# Reshaping a minibinder against arsenate reductase

The target is arsenate reductase from Bacteroidota.

Target sequence: MKVYGITNCNTVKKALDWFKANHVAYEFHDFKKSGISESKLAEWSKKAGYEKLMNKQGLTWKGLEPAVKESITNEKAAFNLLQEKTSIIKRPVIEDGDFLFFGFDEAVYAKHFAKG

Starting binder sequence: GFSEIVRIFLRIFNRFMENLRKGEVKDPYARFMREIQEAVREAVRKYGDREKVLRDGREFVKEVKGKLAPDDADDLMNPIEEVLAQ

The predicted pose of the binder on its target:
């Protein structure tokens, strides 16, 4: 199972703490250290749509010039932006086989990872 | 006290918060990002010490992150790190 994100994020910390407390093994992918491939973004976009990949609530998106924000009208433009500014990618991303989830939700995690 | 670099970042942040409160500045987020990144570039040119600018940036973020919503606070270090990685 893989967790994608950045270490300096409260939501990512909550997710990792939950996995540790519930004895769920994970491999962490740090966006700031490793970036992200276009093929992985395409994989996620096929499952969720490219707009679901984007965090528009943080300073990195909100701080973009208006023309740049307006230019993000398709998957290709989104992927180019997300590879250039990985902090816009919603985090954490939880990938476990066919399971794909964006963010932290204890009920969703418990349903998939922990026995009820 | 704070270093000169930290004091400059704090002035930019205080202006950003005032701009948000007043609502009189067009696109205050973009303006903040431009101002902080220019201050980082100037600090690197003036002091010639990327590690010092990085440390001062972290001190600045630690000082102000509690004044922002979590999603904003999580991104505060990004513009600083972006310039320093160039």
């Amino acid at each position: 199972m893989k967790v994608y994100g950045i270490t300096n994020c409260n939501t990512v910390k909550k997710a990792l703490d939950w996995f540790k407390a519930n004895h769920v093994a994970y491999e962490f992918h740090d966006f700031k250290k490793s970036g992200i491939s276009e093929s992985k973004l395409a994989e996620w976009s096929k499952k969720a749509g490219y707009e679901k990949l984007m965090n528009k609530q943080g300073l990195t998106w909100k701080g973009l010039e208006p023309a740049v924000k307006e230019s993000i009208t398709n998957e290709k433009a989104a992927f180019n932006l997300l590879q250039e500014k990985t902090s816009i990618i919603k985090r954490p991303v939880i990938e476990d086989g066919d399971f794909l989830f964006f963010g932290f939700d204890e009920a969703v995690y418990a349903k998939h990872f922990a026995k009820g | 006290g704070f270093s000169e670099i930290v004091r400059i970042f704090l002035r930019i942040f205080n202006r950003f918060m005032e701009n948000l409160r007043k609502g009189e500045v067009k696109d205050p987020y973009a303006r903040f990002m431009r101002e902080i990144q220019e201050a980082v570039r100037e600090a690197v040119r003036k002091y010639g010490d990327r590690e010092k600018v990085l440390r001062d940036g972290r001190e600045f973020v630690k000082e102000v992150k509690g004044k922002l919503a979590p999603d904003d606070a999580d991104d505060l270090m990004n513009p600083i790190e972006e310039v320093l990685a160039q």

Every structure and every change in binding described here is a computed prediction, not a measurement.

## Step 1: D to W at position 75

The binder's D75 rests against the target's G58 and L59, hydrogen-bonds to T60 and the backbone of L59 and T60, and forms a salt bridge with R91. Does tryptophan here represent an improvement in binding?

Result: No, a large predicted regression. The binder has no reliable placement on the target. The bulky indole probably fits poorly, and it cannot replace the carboxylate's bonds.

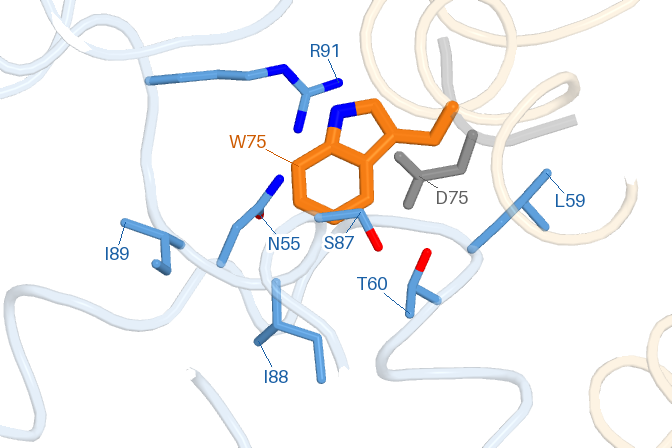
D to W at position 75, with the old side chain gray, the new one orange and target residues, including L59, T60 and R91, blue. Each close-up shows one of several predicted models, with close polar atoms joined by dashes; the discussion ignores those that don't recur across predictions.

## Step 2: Y to E at position 29, A to W at 30, D to W at 72

The binder's Y29 and D72 both lie against the target's L59 and bond with K62, while A30 grazes K62 through E65. Is this variant worth pursuing?

Result: No, it is predicted to bind far worse. The binder sits differently, with E29 hydrogen-bonded to the target's T60, W30 against I6, K32, T86 and S87, and W72 against K62. Two added indoles may disrupt the original fit, though no single substitution can be blamed.

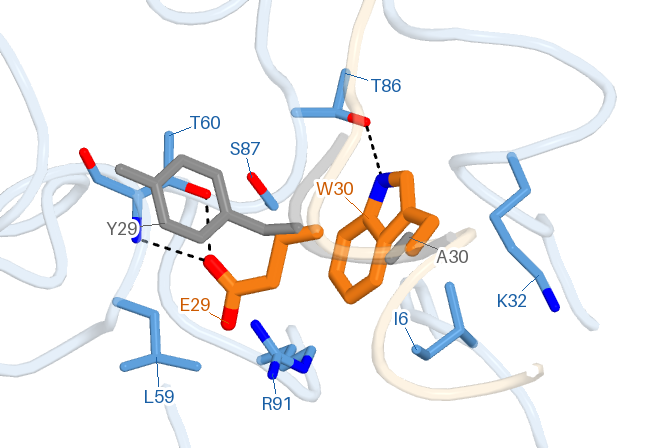
A to W at position 30 and Y to E at 29 near target K32, T60 and S87, with the old binder overlaid on the new pose.

## Step 3: M to Y at position 33, D to G at 74, D to F at 75

The binder's M33 touches the target's G63, D74 touches C9, and D75 bonds with L59, T60 and R91. What are these substitutions likely to do to binding?

Result: They are expected to diminish it. The binder shifts, bringing Y33 to the target's K33 and F75 to K32, while G74 only brushes N8. Losing the aspartate contacts may release helix 4 from its site.

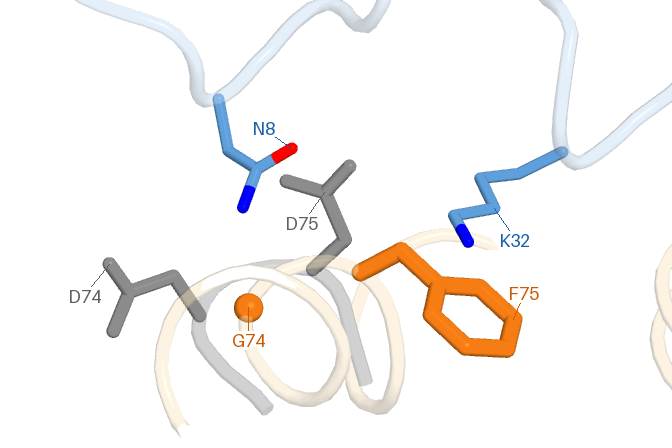
D to F at position 75 and D to G at 74 near target N8 and K32, with the old binder overlaid on the new pose.

## Step 4: Y to W at position 29

On binder helix 2, Y29 leans on the target's L59 and K62 and hydrogen-bonds to the latter. Does a larger aromatic ring improve binding?

Result: No, the prediction is a large regression. No dependable arrangement emerges. Tryptophan may be the wrong shape for this spot, and it lacks tyrosine's hydroxyl.

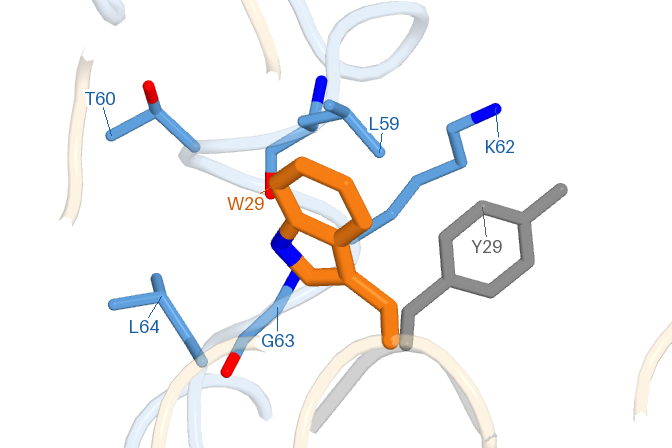
Y to W at position 29 near target L59 and K62, with the variant overlaid on the earlier pose.

## Step 5: D to G at position 75

The binder's D75 ties helix 4 to the target's L59, T60 and R91. Is a variant with no side chain here worth pursuing?

Result: No, its modelled binding is worse. G75 keeps only a faint touch on the target's L59, suggesting that this site needs a side chain to supply either bonds or packing.

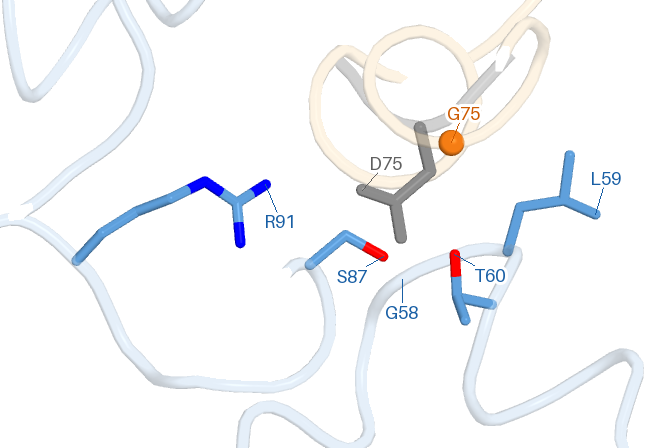
D to G at position 75, with target L59, T60 and R91.

## Step 6: E to G at position 81

Farther along binder helix 4, E81 forms a salt bridge with the target's K32. What is glycine likely to do to binding?

Result: It is predicted to weaken it. G81 makes no lasting contact with the target. The lost charge pair is a plausible cause, and glycine may also loosen the helix.

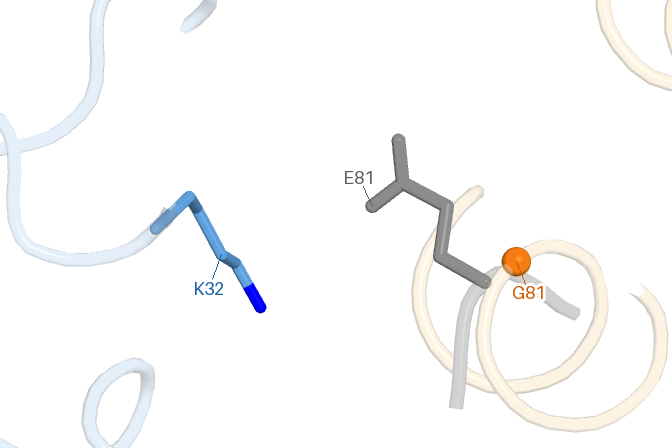
E to G at position 81, with target K32.

## Step 7: I to T at position 8, D to L at 75, N to I at 78

The binder's I8, on helix 1, has no stable target contact. D75 holds its polar network, and N78 hydrogen-bonds to the target's K32, T60 and S87. Does this variant represent an improvement?

Result: Yes, a predicted improvement, and it becomes the current lead. L75 nestles against the target's G58, L59 and R91, I78 lightly touches I6 and S87, and the binder's D71 leaves Q57. Nonpolar packing may outweigh the lost bonds because burying polar groups costs them their water, but the three substitutions share the credit.

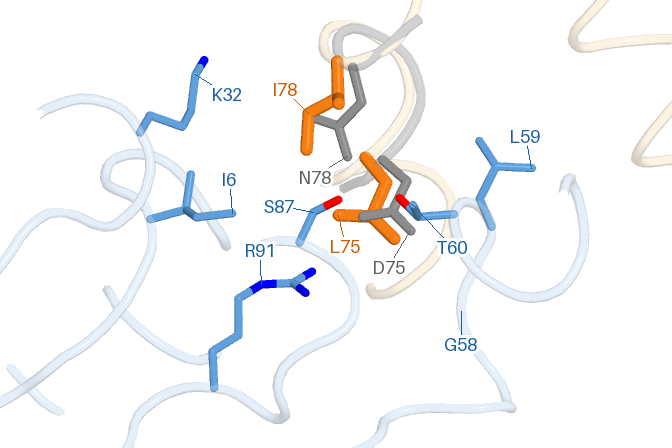
D to L at position 75 and N to I at 78, with target I6, G58, L59, S87 and R91.

## Step 8: M to Y at position 33

In the current lead, M33 on helix 2 lies against the target's L59 and G63. Is the tyrosine variant worth pursuing?

Result: Yes, it is computed to bind better and is carried forward. Y33 keeps both contacts, and the binder's F32 now meets the target's L59 as Y29, D72 and L76 cease to pack there. A flat ring may suit the exposed backbone at G63. The same substitution appears in step 3, a reminder that a losing combination can contain a useful change.

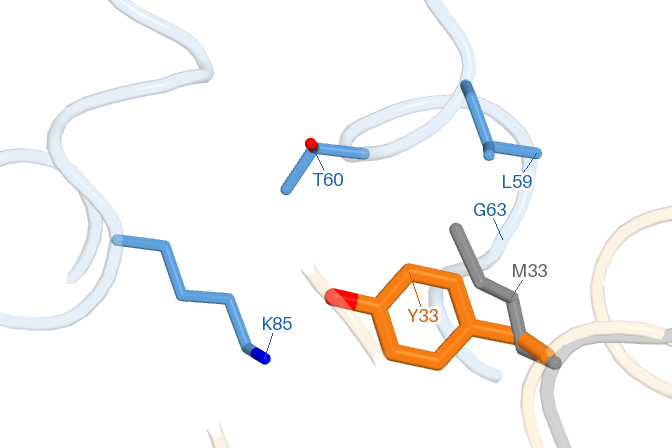
M to Y at position 33, with target L59 and G63.

## Step 9: F to V at position 32

The binder's F32 now presses on the target's L59. What is valine likely to do to binding?

Result: It is expected to diminish it sharply. The complex has no trustworthy geometry. Valine is probably too short to stand in for the ring, and its branched shape is less favorable in a helix.

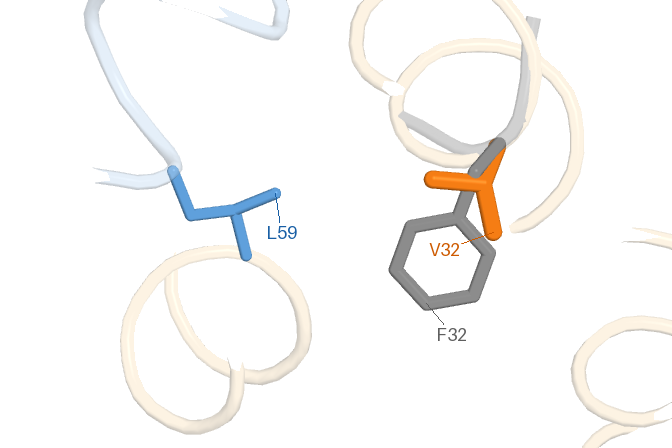
F to V at position 32 near target L59, with the variant overlaid on the earlier pose.

## Step 10: L to S at position 75

The binder's L75 sits among the target's G58, L59 and R91. Does a small polar side chain improve binding?

Result: No, a large modelled regression. S75 retains only the target's L59. The binder's D71 and P79 pick up Q57 and L59 respectively, while Y29 loses its hydrogen bond to K62. Serine seems to offer neither leucine's bulk nor aspartate's charge.

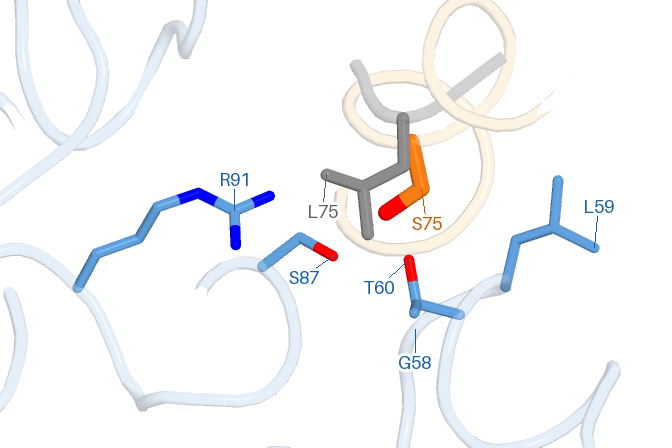
L to S at position 75, with target G58, L59 and R91.

## Step 11: A to W at position 30, R to Y at 34, L to W at 75

The binder's A30 skims the target's K62 through E65, R34 pairs with E65, and L75 contacts G58, L59 and R91. Is this more aromatic variant worth pursuing?

Result: No, predicted binding is far worse, with no well-defined placement. Crowding at position 75 would agree with step 1, though the other tryptophan and the removal of a salt bridge may also contribute.

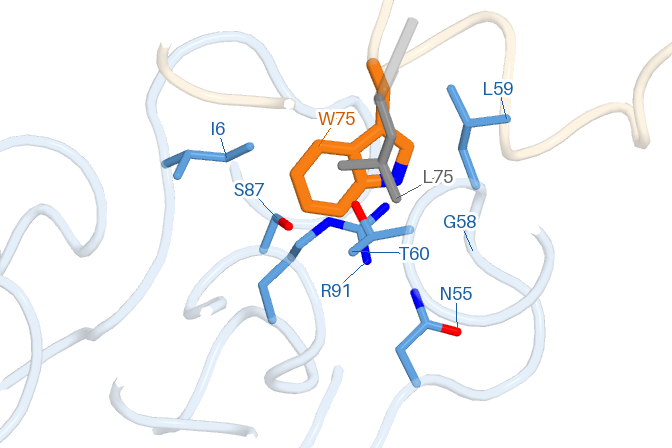
L to W at position 75, with target G58, L59, T60 and R91.

## Step 12: N to R at position 14, D to E at 56, P to L at 79

The binder's N14 on helix 1 and D56 on helix 3 have no persistent target contacts, and P79 on helix 4 just grazes the target's L59. What are these substitutions likely to do to binding?

Result: They are predicted to enhance it, and the variant becomes the current lead. None of the new residues holds a target contact. Elsewhere, the binder's D71 gains a hydrogen bond to the target's N55 and a salt bridge with R91, and L76 returns to L59. The binder's Y29 and D72 lose their bonds to K62, and L75 leaves R91.

Replacing proline may let helix 4 settle more regularly, but the contacts do not show which substitution matters.

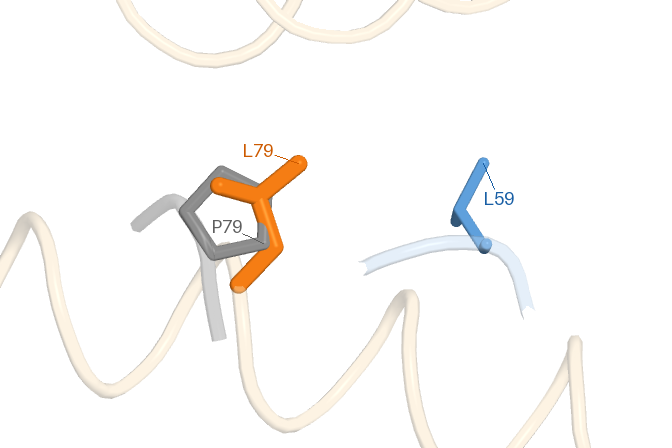
P to L at position 79, with target L59.

## Step 13: Y to H at position 29, F to Y at 32, I to E at 78

The binder's Y29 rests on the target's K62, F32 on L59, and I78 on I6 and S87. Does making all three more polar improve binding?

Result: No, a large computed regression. No convincing binding mode remains. Burying a charge beside the target's I6, or a hydroxyl beside L59, could be costly.

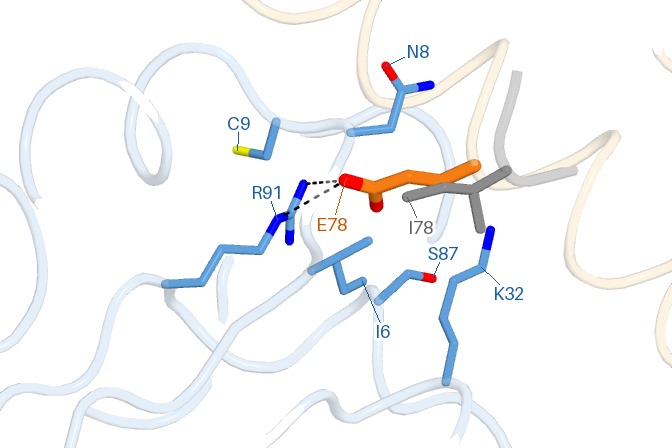
I to E at position 78, with target I6, K32 and S87.

## Step 14: F to Y at position 32, R to A at 34, D to L at 74

The binder's F32 meets the target's L59, and R34 pairs with E65. Its D74 touches the target's C9 and hydrogen-bonds to the backbone of N10. Is this variant worth pursuing?

Result: No, it is expected to bind far worse, and its position on the target is uncertain. Alanine and leucine cannot make those polar bonds, which may explain the loss, although tyrosine at 32 is again a suspect.

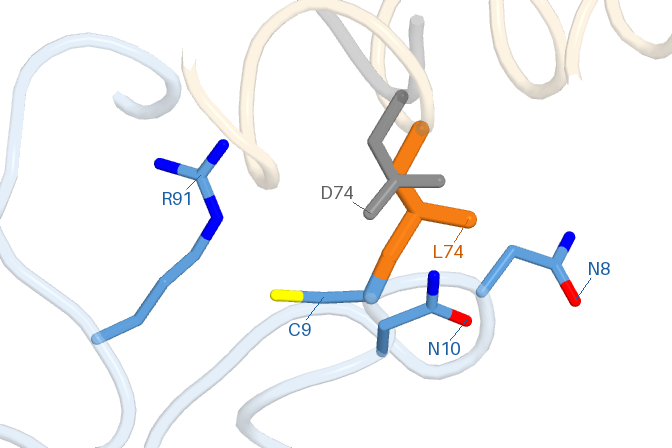
D to L at position 74, with target C9 and N10.

## Step 15: F to L at position 32, R to V at 34, D to G at 74

The same three binder residues engage the target's L59, E65, C9 and N10. What are smaller side chains likely to do to binding?

Result: They are predicted to reduce it greatly. L32 scarcely reaches the target's L59, V34 has no steady partner, and G74 only brushes N8. The binder's D71 loses N55 and R91, D27 trades P66 for a salt bridge with K69, and Y33 gains L59 and T60. These gains apparently cannot offset losses along both helices.

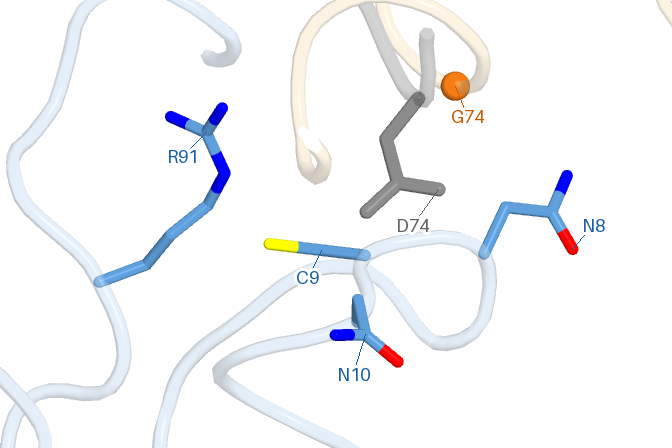
D to G at position 74, with target N8, C9 and N10.

## Step 16: D to L at position 27, F to S at 32, D to N at 74

The binder's loop residue D27 lies against the target's P66, F32 against L59, and D74 against C9 and N10. Does this variant represent an improvement?

Result: No, a large predicted regression, without a reliable bound arrangement. Losing the F32 ring could be enough, as step 9 suggests, so the other two substitutions cannot be judged separately.

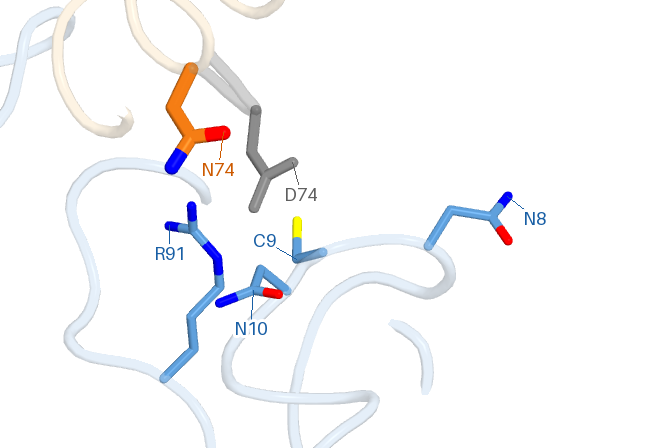
D to N at position 74 near target C9 and N10, with the variant overlaid on the earlier pose.

## Step 17: A to D at position 30, K to E at 65, L to D at 75

The binder's A30 skims the target's K62 through E65, and L75 touches G58, L59 and S87. Its own K65, on helix 3, has no lasting target contact. Is this more acidic variant worth pursuing?

Result: No, modelled binding is worse. D75 recovers its bonds to the target's L59, T60 and R91, but the binder's D71 loses its salt bridge with R91. D30 makes only glancing contacts, and the binder's E65 no steady ones. The aspartates at 71 and 75 may compete for one arginine.

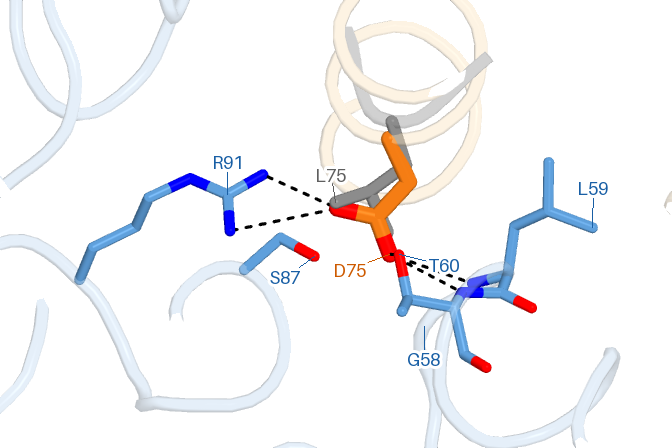
L to D at position 75, with target L59, T60 and R91.

## The final design and what this target wants

The best design comes from step 12 and is predicted to bind far better than the start, with a confidently modelled interface. It carries I to T at position 8, N to R at 14, M to Y at 33, D to E at 56, D to L at 75, N to I at 78 and P to L at 79.

Final sequence: GFSEIVRTFLRIFRRFMENLRKGEVKDPYARFYREIQEAVREAVRKYGDREKVLREGREFVKEVKGKLAPDDADLLMILIEEVLAQ

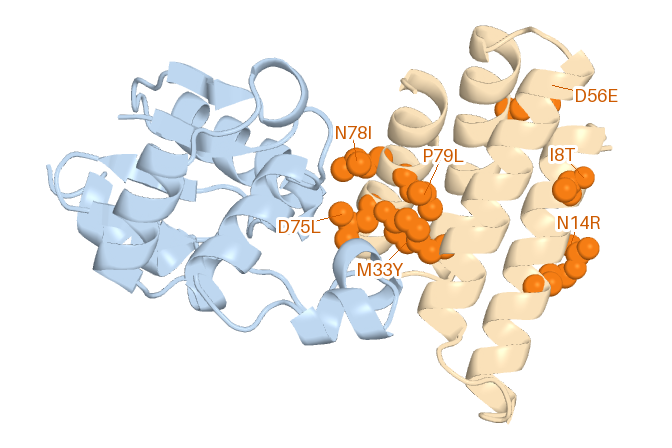
The final complex, with the target pale blue, the binder pale orange and side chains that differ from the start as orange spheres.

The predictions favor surrounding the target's L59 with nonpolar side chains from helices 2 and 4: phenylalanine at binder position 32 and leucines at 75 and 76. They also favor tyrosines at 29 and 33, against the target's K62 and G63. Isoleucine at 78, against the target's I6 and S87, and leucine in place of proline at 79 are supported only as parts of combinations.

Charged residues complete the favored interface. The binder's R34 pairs with the target's E65, D71 with R91 and E82 with K32, while D72 and D74 hydrogen-bond to the target backbone at L59 and N10.

The predictions argue against tryptophan at 29 or 75, very small residues at 75, valine at 32 and, in the starting design, glycine at 81. Every combination that replaces F32, R34 or D74 also fares worse, although the individual costs in those combinations remain unresolved.